# A nanobody against a PaaX family transcriptional regulator

The target was a PaaX family transcriptional regulator from the unclassified Parcubacteria group, possibly a single domain of it.

Target sequence: MTKEGEKVLRKWELADYSLRKPKKWDGKWRMIIFDIPEKKRKVRKQISTLFNQAGLHRLQDSVWVYPYDCEDIIGLLKTDFGIGKDLLYVIANEIENDKHLRSEFGLLNS

Starting nanobody (VHH) sequence: QVQLQESGGGLVQAGGSLRLSCAASGTISSNDFTGWYRQAPGKQREWVAGILSSGIKAYADFVKGRFTISRDNAKNTVFLQMNSLKPEDTAVYYCNRRVLRGGSSSNPWGKGTQVTVSS

The two are predicted to dock like this:
């Protein structure tokens, strides 16, 4: 385990603790888009593992979505993984044809 | 290396329409995200809309159904159809294409196209 790996594990526990699921969804999607170069594929795999454990849904390679606030996990990526310039975080009021996403997160209002 | 060129801006009255184009030259990745952004004087650049290579489209809150993003794969061009324009939409509009797995240094910004909406 590298020093960087140990930092990631400690921050993972904090990010996992900090992620909150509000009582009501605000109708907005948090999209995390990263373009980590192929030479850093270990970092990309570590982030994918983190995102899966945090409950984010993968829309496609390097594109992830979550219905709730992600600021804590974004902070972790910027500080502990050093990928701030390889990361785009956007909040979308609308993703076209999002029924599958709503189903994935239990947001179909059923 | 991809080069981007925005076009289609101009002066239009409130309620009017414009269609912005983001033409890409060079090799296009099959896995990318193209976004439109805007920057008004004294403000930070803000995301407007985006389209994934898969065709999935997403929009910022202030769009409220007024803008539509689309892609013509044959021409390697992404469009932003802007309807019901308001003076608040006045800004320089930029496109940015993120080649997924390419790293941030390979993600060029265009030079922007001015959109001015008069009241």
């Amino acid at each position: 385990m590298t020093k960087e790996g140990e930092k990631v594990l400690r921050k993972w526990e904090l990010a996992d603790y900090s992620l909150r699921k509000p009582k009501k969804w605000d109708g907005k999607w948090r999209m995390i888009i990263f373009d980590i170069p192929e030479k850093k594929r270990k970092v990309r795999k570590q982030i994918s593992t983190l995102f899966n454990q945090a409950g984010l849904h993968r829309l496609q390679d390097s594109v992830w979505v979550y219905p709730y606030d992600c600021e804590d996990i974004i902070g972790l990526l910027k500080t502990d993984f050093g990928i701030g310039k390889d990361l785009l975080y956007v909040i979308a009021n609308e993703i076209e044809n999002d029924k599958h996403l709503r189903s994935e997160f239990g947001l179909l209002n059923s | 290396q991809v080069q981007l060129q925005e076009s289609g801006g101009g002066l239009v009255q409130a309620g009017g329409s414009l269609r912005l184009s983001c033409a890409a030259s060079g090799t296009i990745s099959s896995n990318d995200f193209t976004g439109w952004y805007r920057q008004a004087p004294g403000k930070q650049r803000e995301w407007v809309a985006g389209i994934l290579s898969s065709g999935i489209k997403a929009y910022a809150d202030f769009v409220k159904g007024r803008f539509t993003i689309s892609r013509d794969n044959a021409k390697n061009t992404v469009f932003l159809q802007m309807n019901s324009l308001k003076p608040e939409d006045t800004a320089v509009y930029y496109c940015n294409r993120r080649v997924l797995r390419g790293g941030s240094s390979s993600n060029p910004w265009g030079k922007g196209t001015q959109v001015t909406v008069s009241s």

The site centered on the target's β-sheet, where M31, I33, V63, L88 and V90 offered a hydrophobic surface. On one side, the strand around target N93 and E94 paired with the backbone of the binder's CDR2. On the other, target Q60 and the loops carrying D35, E38 and D61 presented polar groups, near R44 on a helix. Residues are numbered sequentially along each chain, not by an antibody scheme.

All structures and binding effects described here were predicted by computation, and none was measured in a laboratory. Each variant was compared with the parent sequence, meaning the best design up to that point.

## CDR2 and the target strand

The double replacement I56S/Y59D was computed to be strongly unfavorable. Binder I56 had only grazed target L59 and I95, whereas binder Y59 had formed backbone hydrogen bonds with target N93 and E94, packed against E94 and E96, and hydrogen bonded to E96. The variant had no reliable binding pose. An aspartate near two glutamates may have been repelled, but the two replacements could not be judged separately.

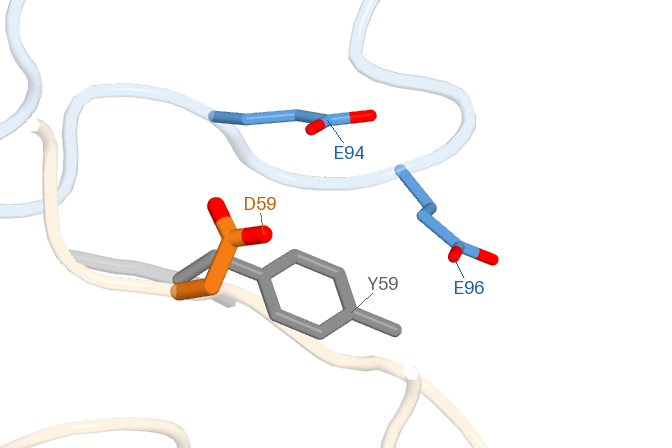
Y59D near target E94 and E96, with the variant laid onto the earlier pose; in the close-ups, the old side chain is gray, the new one orange and the target blue. Throughout, dashed lines are the polar contacts of just the one model drawn; only those that persist from model to model count as bonds in the text.

I56H was also computed to be strongly unfavorable. Although isoleucine had made only glancing contact with target L59 and I95, histidine left the complex without a dependable model. A flat, polar ring may have suited this position less well than a compact, branched side chain.

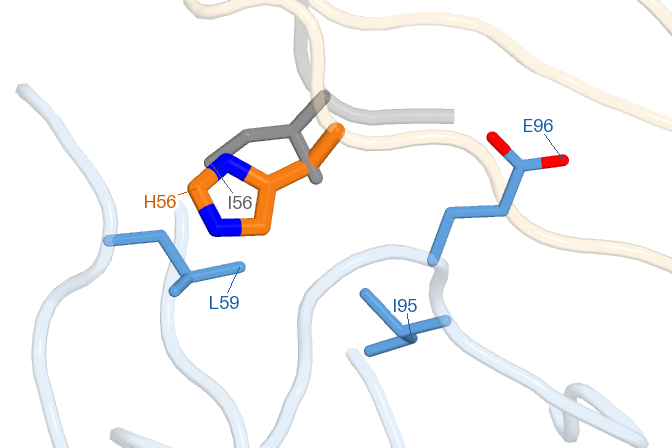
I56H with target L59, I95 and E96.

For A58P, the computed effect was again very unfavorable. The alanine had sat in light contact with target M31, A92, E94 and I95, and with proline no convincing pose emerged. Proline restricts the backbone and lacks an amide hydrogen, so it probably distorted the segment between binder K57 and Y59, both of which paired with the target backbone.

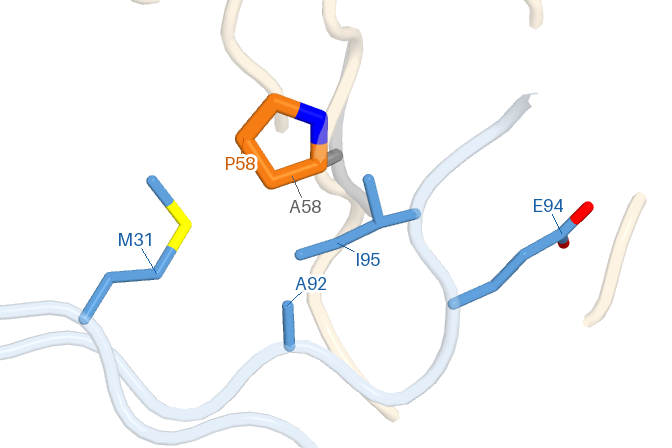
A58P with target M31, A92, E94 and I95.

Y59K was computed to be roughly neutral, and the parent sequence was retained. Lysine kept the backbone bonds to target N93 and E94 and the packing on E94, where it added a salt bridge. The contacts with target E96 disappeared, as did a hydrogen bond from binder S53 to target Q60. The gain and losses may have balanced, and the backbone pairing evidently did not require tyrosine.

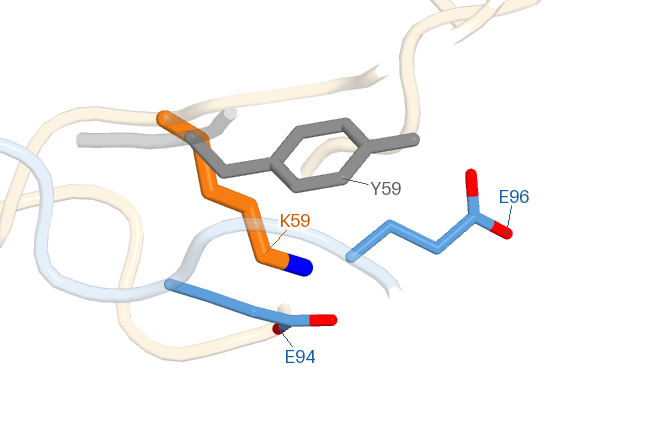
Y59K with target E94 and E96.

## Around target Q60 and the sheet

In CDR1, N31D was computed to be favorable, and this variant became the parent sequence. The asparagine had hydrogen bonded to target Q60, while the aspartate held no persistent contact with the target. The contacts therefore did not explain the improvement.

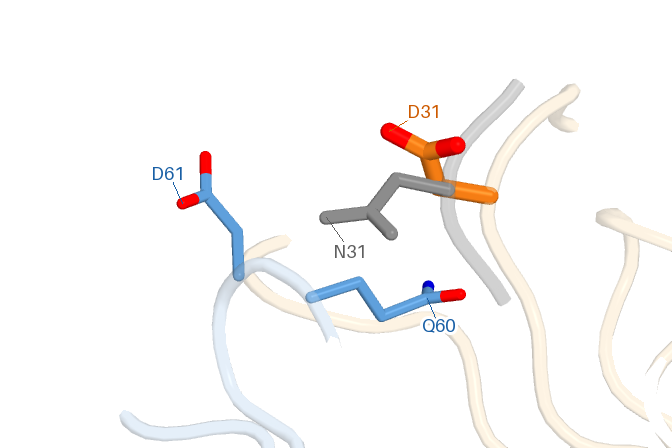
N31D with target Q60 and D61.

A58V proved unfavorable in the computation. In the new parent sequence, alanine packed against target M31 and I95, and valine met the same residues. Its added bulk thus reached no new partner and may have been awkward to accommodate in this version of CDR2.

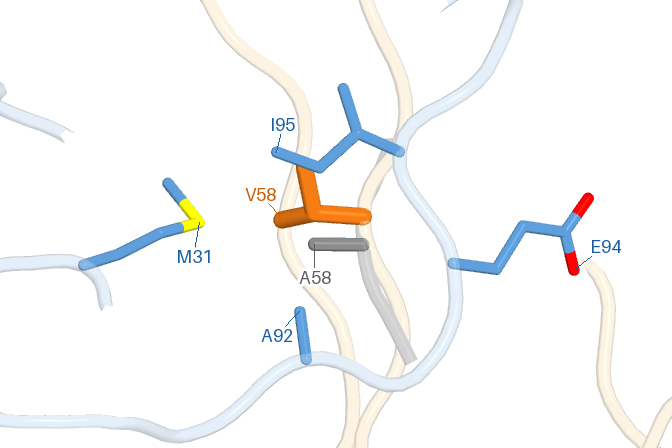
A58V with target M31, A92, E94 and I95.

The pair L52S/R98L was computed to be highly unfavorable. Binder L52 had rested on target L59, Q60 and V63, and binder R98, in CDR3, on target L88. The variant could not be placed on the target with confidence. Serine gave up nonpolar surface and leucine gave up arginine's reach and charge, so either change could have been responsible.

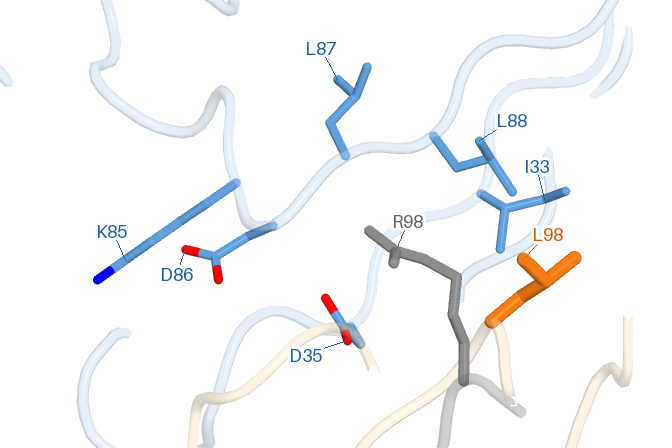
R98L, with the variant laid onto the earlier pose, near target I33, D35, K85, D86, L87 and L88.

## CDR3 and the acidic loops

G103V was computed to be unfavorable. Glycine had brushed target D35 and P37, but valine made no lasting contact. Because glycine can adopt backbone angles that are difficult for a β-branched residue, the replacement may have hindered CDR3 from lying along the target loop.

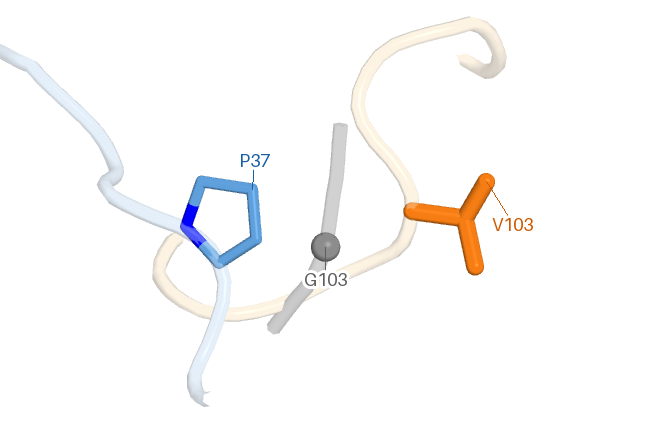
G103V with target P37.

Y59H/G103V likewise gave an unfavorable computed result. Histidine preserved the backbone bonds to target N93 and E94 but lost tyrosine's packing on E94, and binder V103 again had no stable contact. Since G103V was unfavorable alone, the result said little about histidine itself.

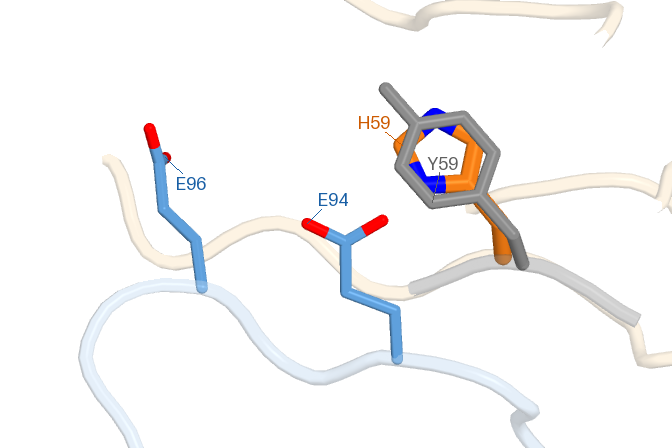
Y59H with target E94 and E96.

L100W left computed binding essentially unchanged and was not adopted. Leucine had lain loosely against target F34, D35, Q60, D61 and S62. Tryptophan packed against target R44, D61 and S62, and binder framework residue Y37 gained contact with target L88. There was room for a large ring, but these contacts brought no clear advantage in this parent sequence.

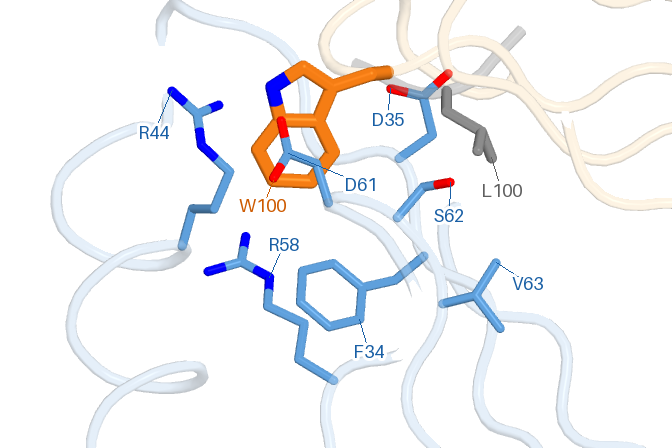
L100W with target F34, D35, R44, D61 and S62.

R101G was also computed to be about neutral, so the arginine stayed. It had formed salt bridges with target E38 and D61 while lying close to the like charge of target R44. Glycine made only a backbone hydrogen bond to target D35. The attraction and repulsion may have largely offset each other, making the salt bridges less valuable than they looked.

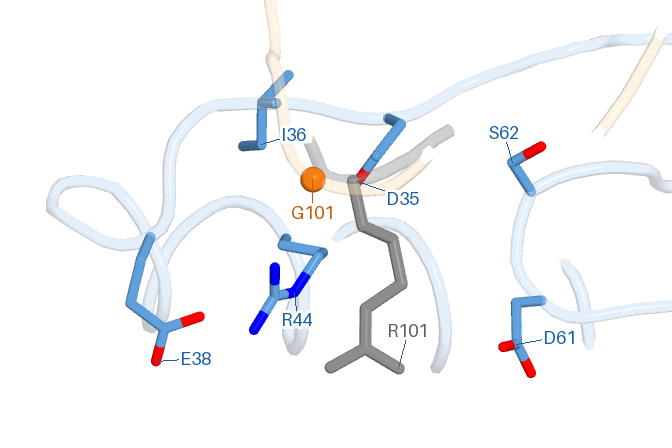
R101G with target D35, E38, R44 and D61.

## The hydrophobic face of the sheet

I56T/A58V was computed to be favorable, and both replacements entered the parent sequence. Threonine lightly touched target I95 and E96, where isoleucine had touched L59 and I95, and valine kept alanine's packing on target M31 and I95. Farther away, binder D31 gained hydrogen bonds to target Q60 and to the side chain and backbone of S62. Binder F33 lost contact with target L88, and binder S54 lost its bond to Q60.

Because A58V alone had been unfavorable on the same parent sequence, I56T made the difference when valine was present, although it was never tested alone. Threonine is β-branched like isoleucine but smaller, and may have allowed the binder to settle slightly differently.

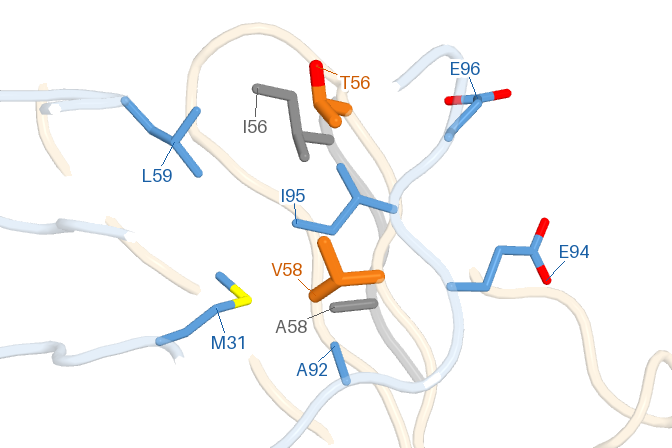
I56T/A58V with target M31, L59, A92, E94, I95 and E96.

The computed effect of D31Y/F33Y was strongly unfavorable. Binder D31 had hydrogen bonded to target Q60 and S62 and packed against target D61 despite their like charges, while binder F33 had packed on target I33 and V63. No trustworthy pose remained. A bulky ring at the first position or a hydroxyl on the hydrophobic patch could each have accounted for this.

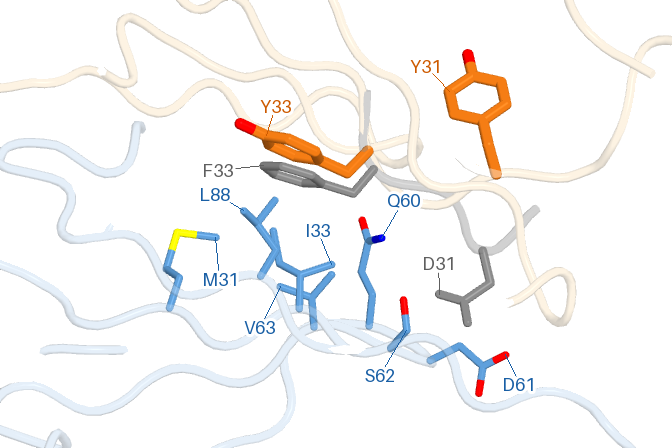
D31Y/F33Y with target I33, Q60, D61, S62 and V63.

F33V, made alone, was computed to be very unfavorable. The phenylalanine's packing on target I33 and V63 gave way to an uncertain pose. Valine was hydrophobic but probably too short to cover the same surface.

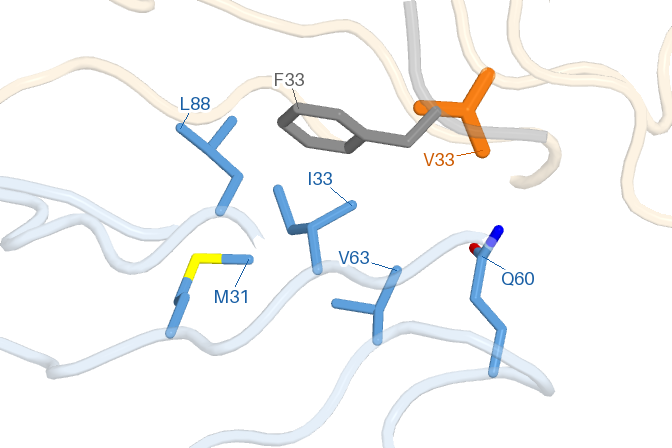
F33V with target M31, I33, V63 and L88.

With F33M, the computation again returned a strongly unfavorable result. Methionine offered more length than valine, yet it too yielded no reliable complex. Together, the two single replacements suggested that target I33 and V63 favored the broad, rigid ring of phenylalanine, and that hydrophobicity alone was insufficient.

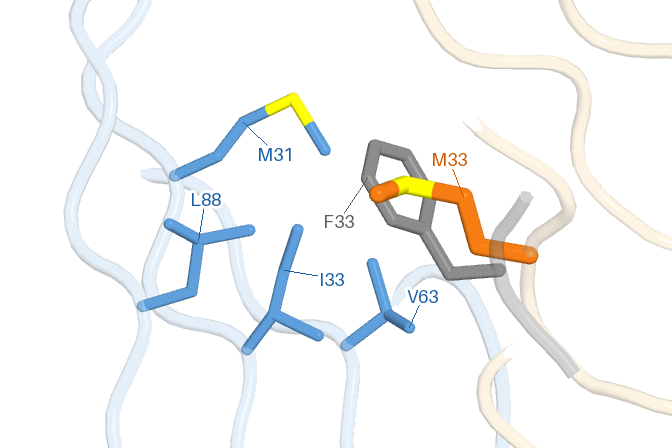
F33M with target M31, I33, V63 and L88.

## The helix and the margins of the site

L100W, now made alongside T56 and V58, was computed to be favorable and was carried forward. Leucine had packed on target R44 and S62. Tryptophan kept these partners, added target F34, I36, I47 and D61, and formed a backbone hydrogen bond to R44. Binder R98 gained packing on target D35, and binder D31 exchanged its side-chain bond to Q60 for backbone bonds to Q60 and S62.

The indole appeared to fill a partly hydrophobic recess between the sheet and the helix. Since the same replacement had earlier been neutral, access to that recess probably depended on the changes in CDR2.

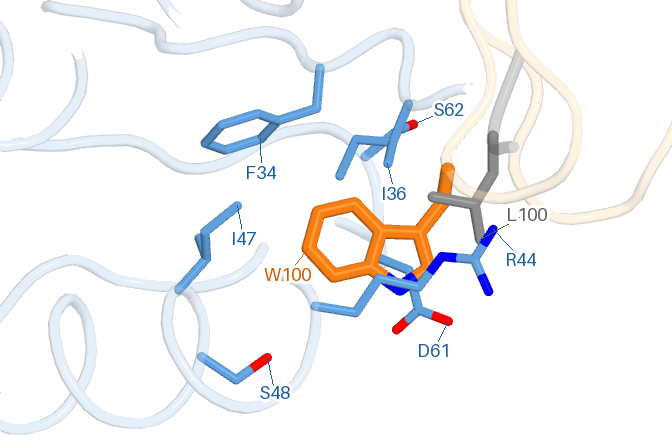
L100W with target F34, I36, R44, I47, D61 and S62.

The double reversion D31N/W100L was computed to be strongly unfavorable. Binder D31 had been bonded through its backbone to target Q60 and S62, and binder W100 had reached target F34, I36 and I47. The variant had no well-defined pose. Emptying the recess was a plausible cause, although the contribution of D31N was not isolated.

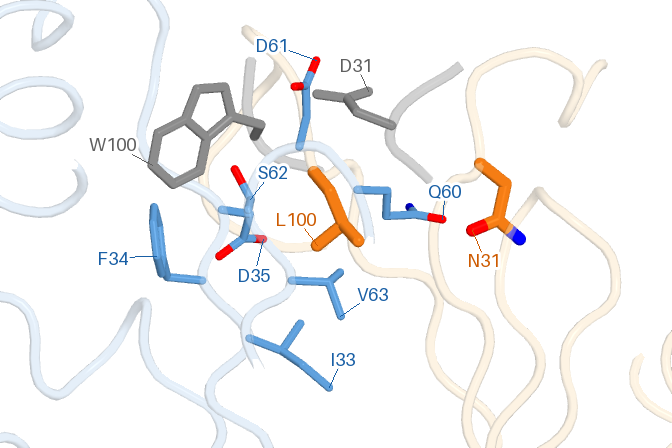
D31N/W100L with target F34, D35, Q60, D61 and S62.

D31G/G103P produced a large unfavorable change in computed binding. Glycine removed the side chain that had packed on target D61, while proline replaced a residue whose backbone had paired with target I36. The pose became unreliable. Added flexibility in CDR1, a constrained CDR3 backbone, or both may have been the cause.

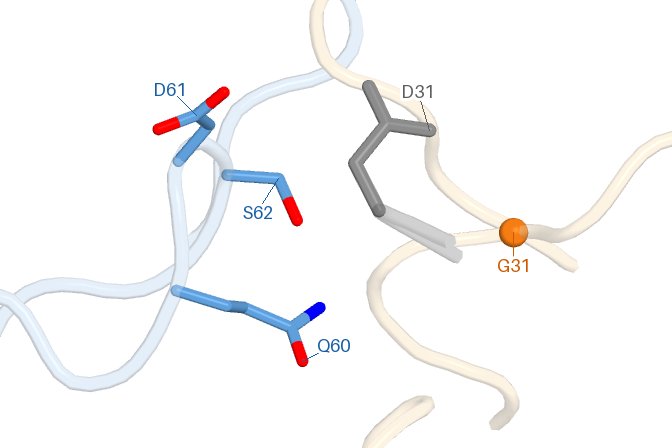
D31G, with the variant laid onto the earlier pose, near target Q60, D61 and S62.

T56R was computed to be highly unfavorable. Threonine had made only slight contact with target I95 and E96, and arginine gave no credible pose despite the nearby glutamate. As with histidine, the result suggested poor tolerance for a bulky polar side chain here.

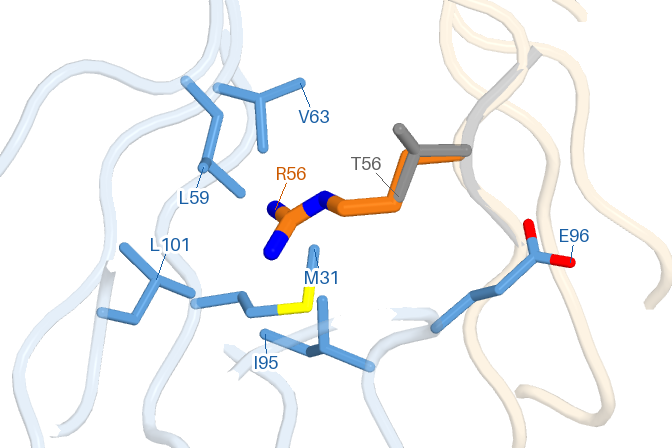
T56R, with the variant laid onto the earlier pose, near target M31, L59, V63, I95 and E96.

## The resulting complex

The best design carried N31D/I56T/A58V/L100W. It was computed to be far more favorable than the starting nanobody, and its interface was predicted with confidence.

Final sequence: QVQLQESGGGLVQAGGSLRLSCAASGTISSDDFTGWYRQAPGKQREWVAGILSSGTKVYADFVKGRFTISRDNAKNTVFLQMNSLKPEDTAVYYCNRRVWRGGSSSNPWGKGTQVTVSS

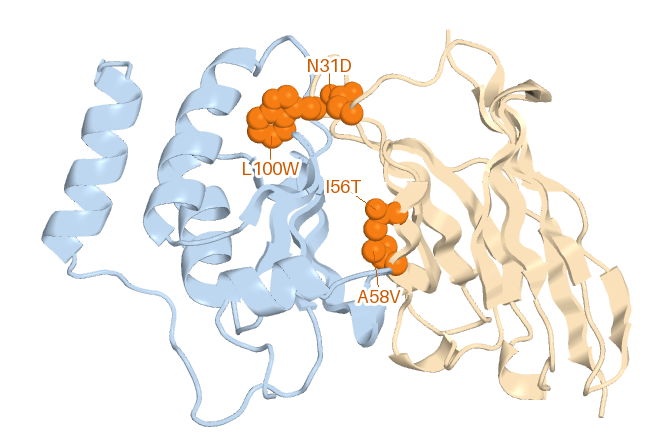
The whole final complex, with the target pale blue, the binder pale orange and the side chains that differ from the start as orange spheres.

## What the target favored

The predictions favored aromatic side chains at two binder positions: F33 over target I33 and V63, and W100 against target F34, I36 and I47. Tryptophan helped only once T56 and V58 were present. That β-branched pair was favored as a unit, with V58 on target M31 and I95. Aspartate was preferred to asparagine at binder position 31, beside target Q60 to S62.

Backbone pairing held both flanks, joining binder K57 and Y59 to target N93, E94 and E96, and binder V99, G102 and G103 to target I36. Binder W47, L52 and R98 added packing, although none was tested alone. Salt bridges seemed less decisive, since Y59K and R101G changed little.

The predictions argued against proline at binder position 58, histidine or arginine at 56, valine at 103, and aliphatic substitutes for F33. They also favored judging each replacement in its current parent sequence, because A58V and L100W both fared differently when other positions changed.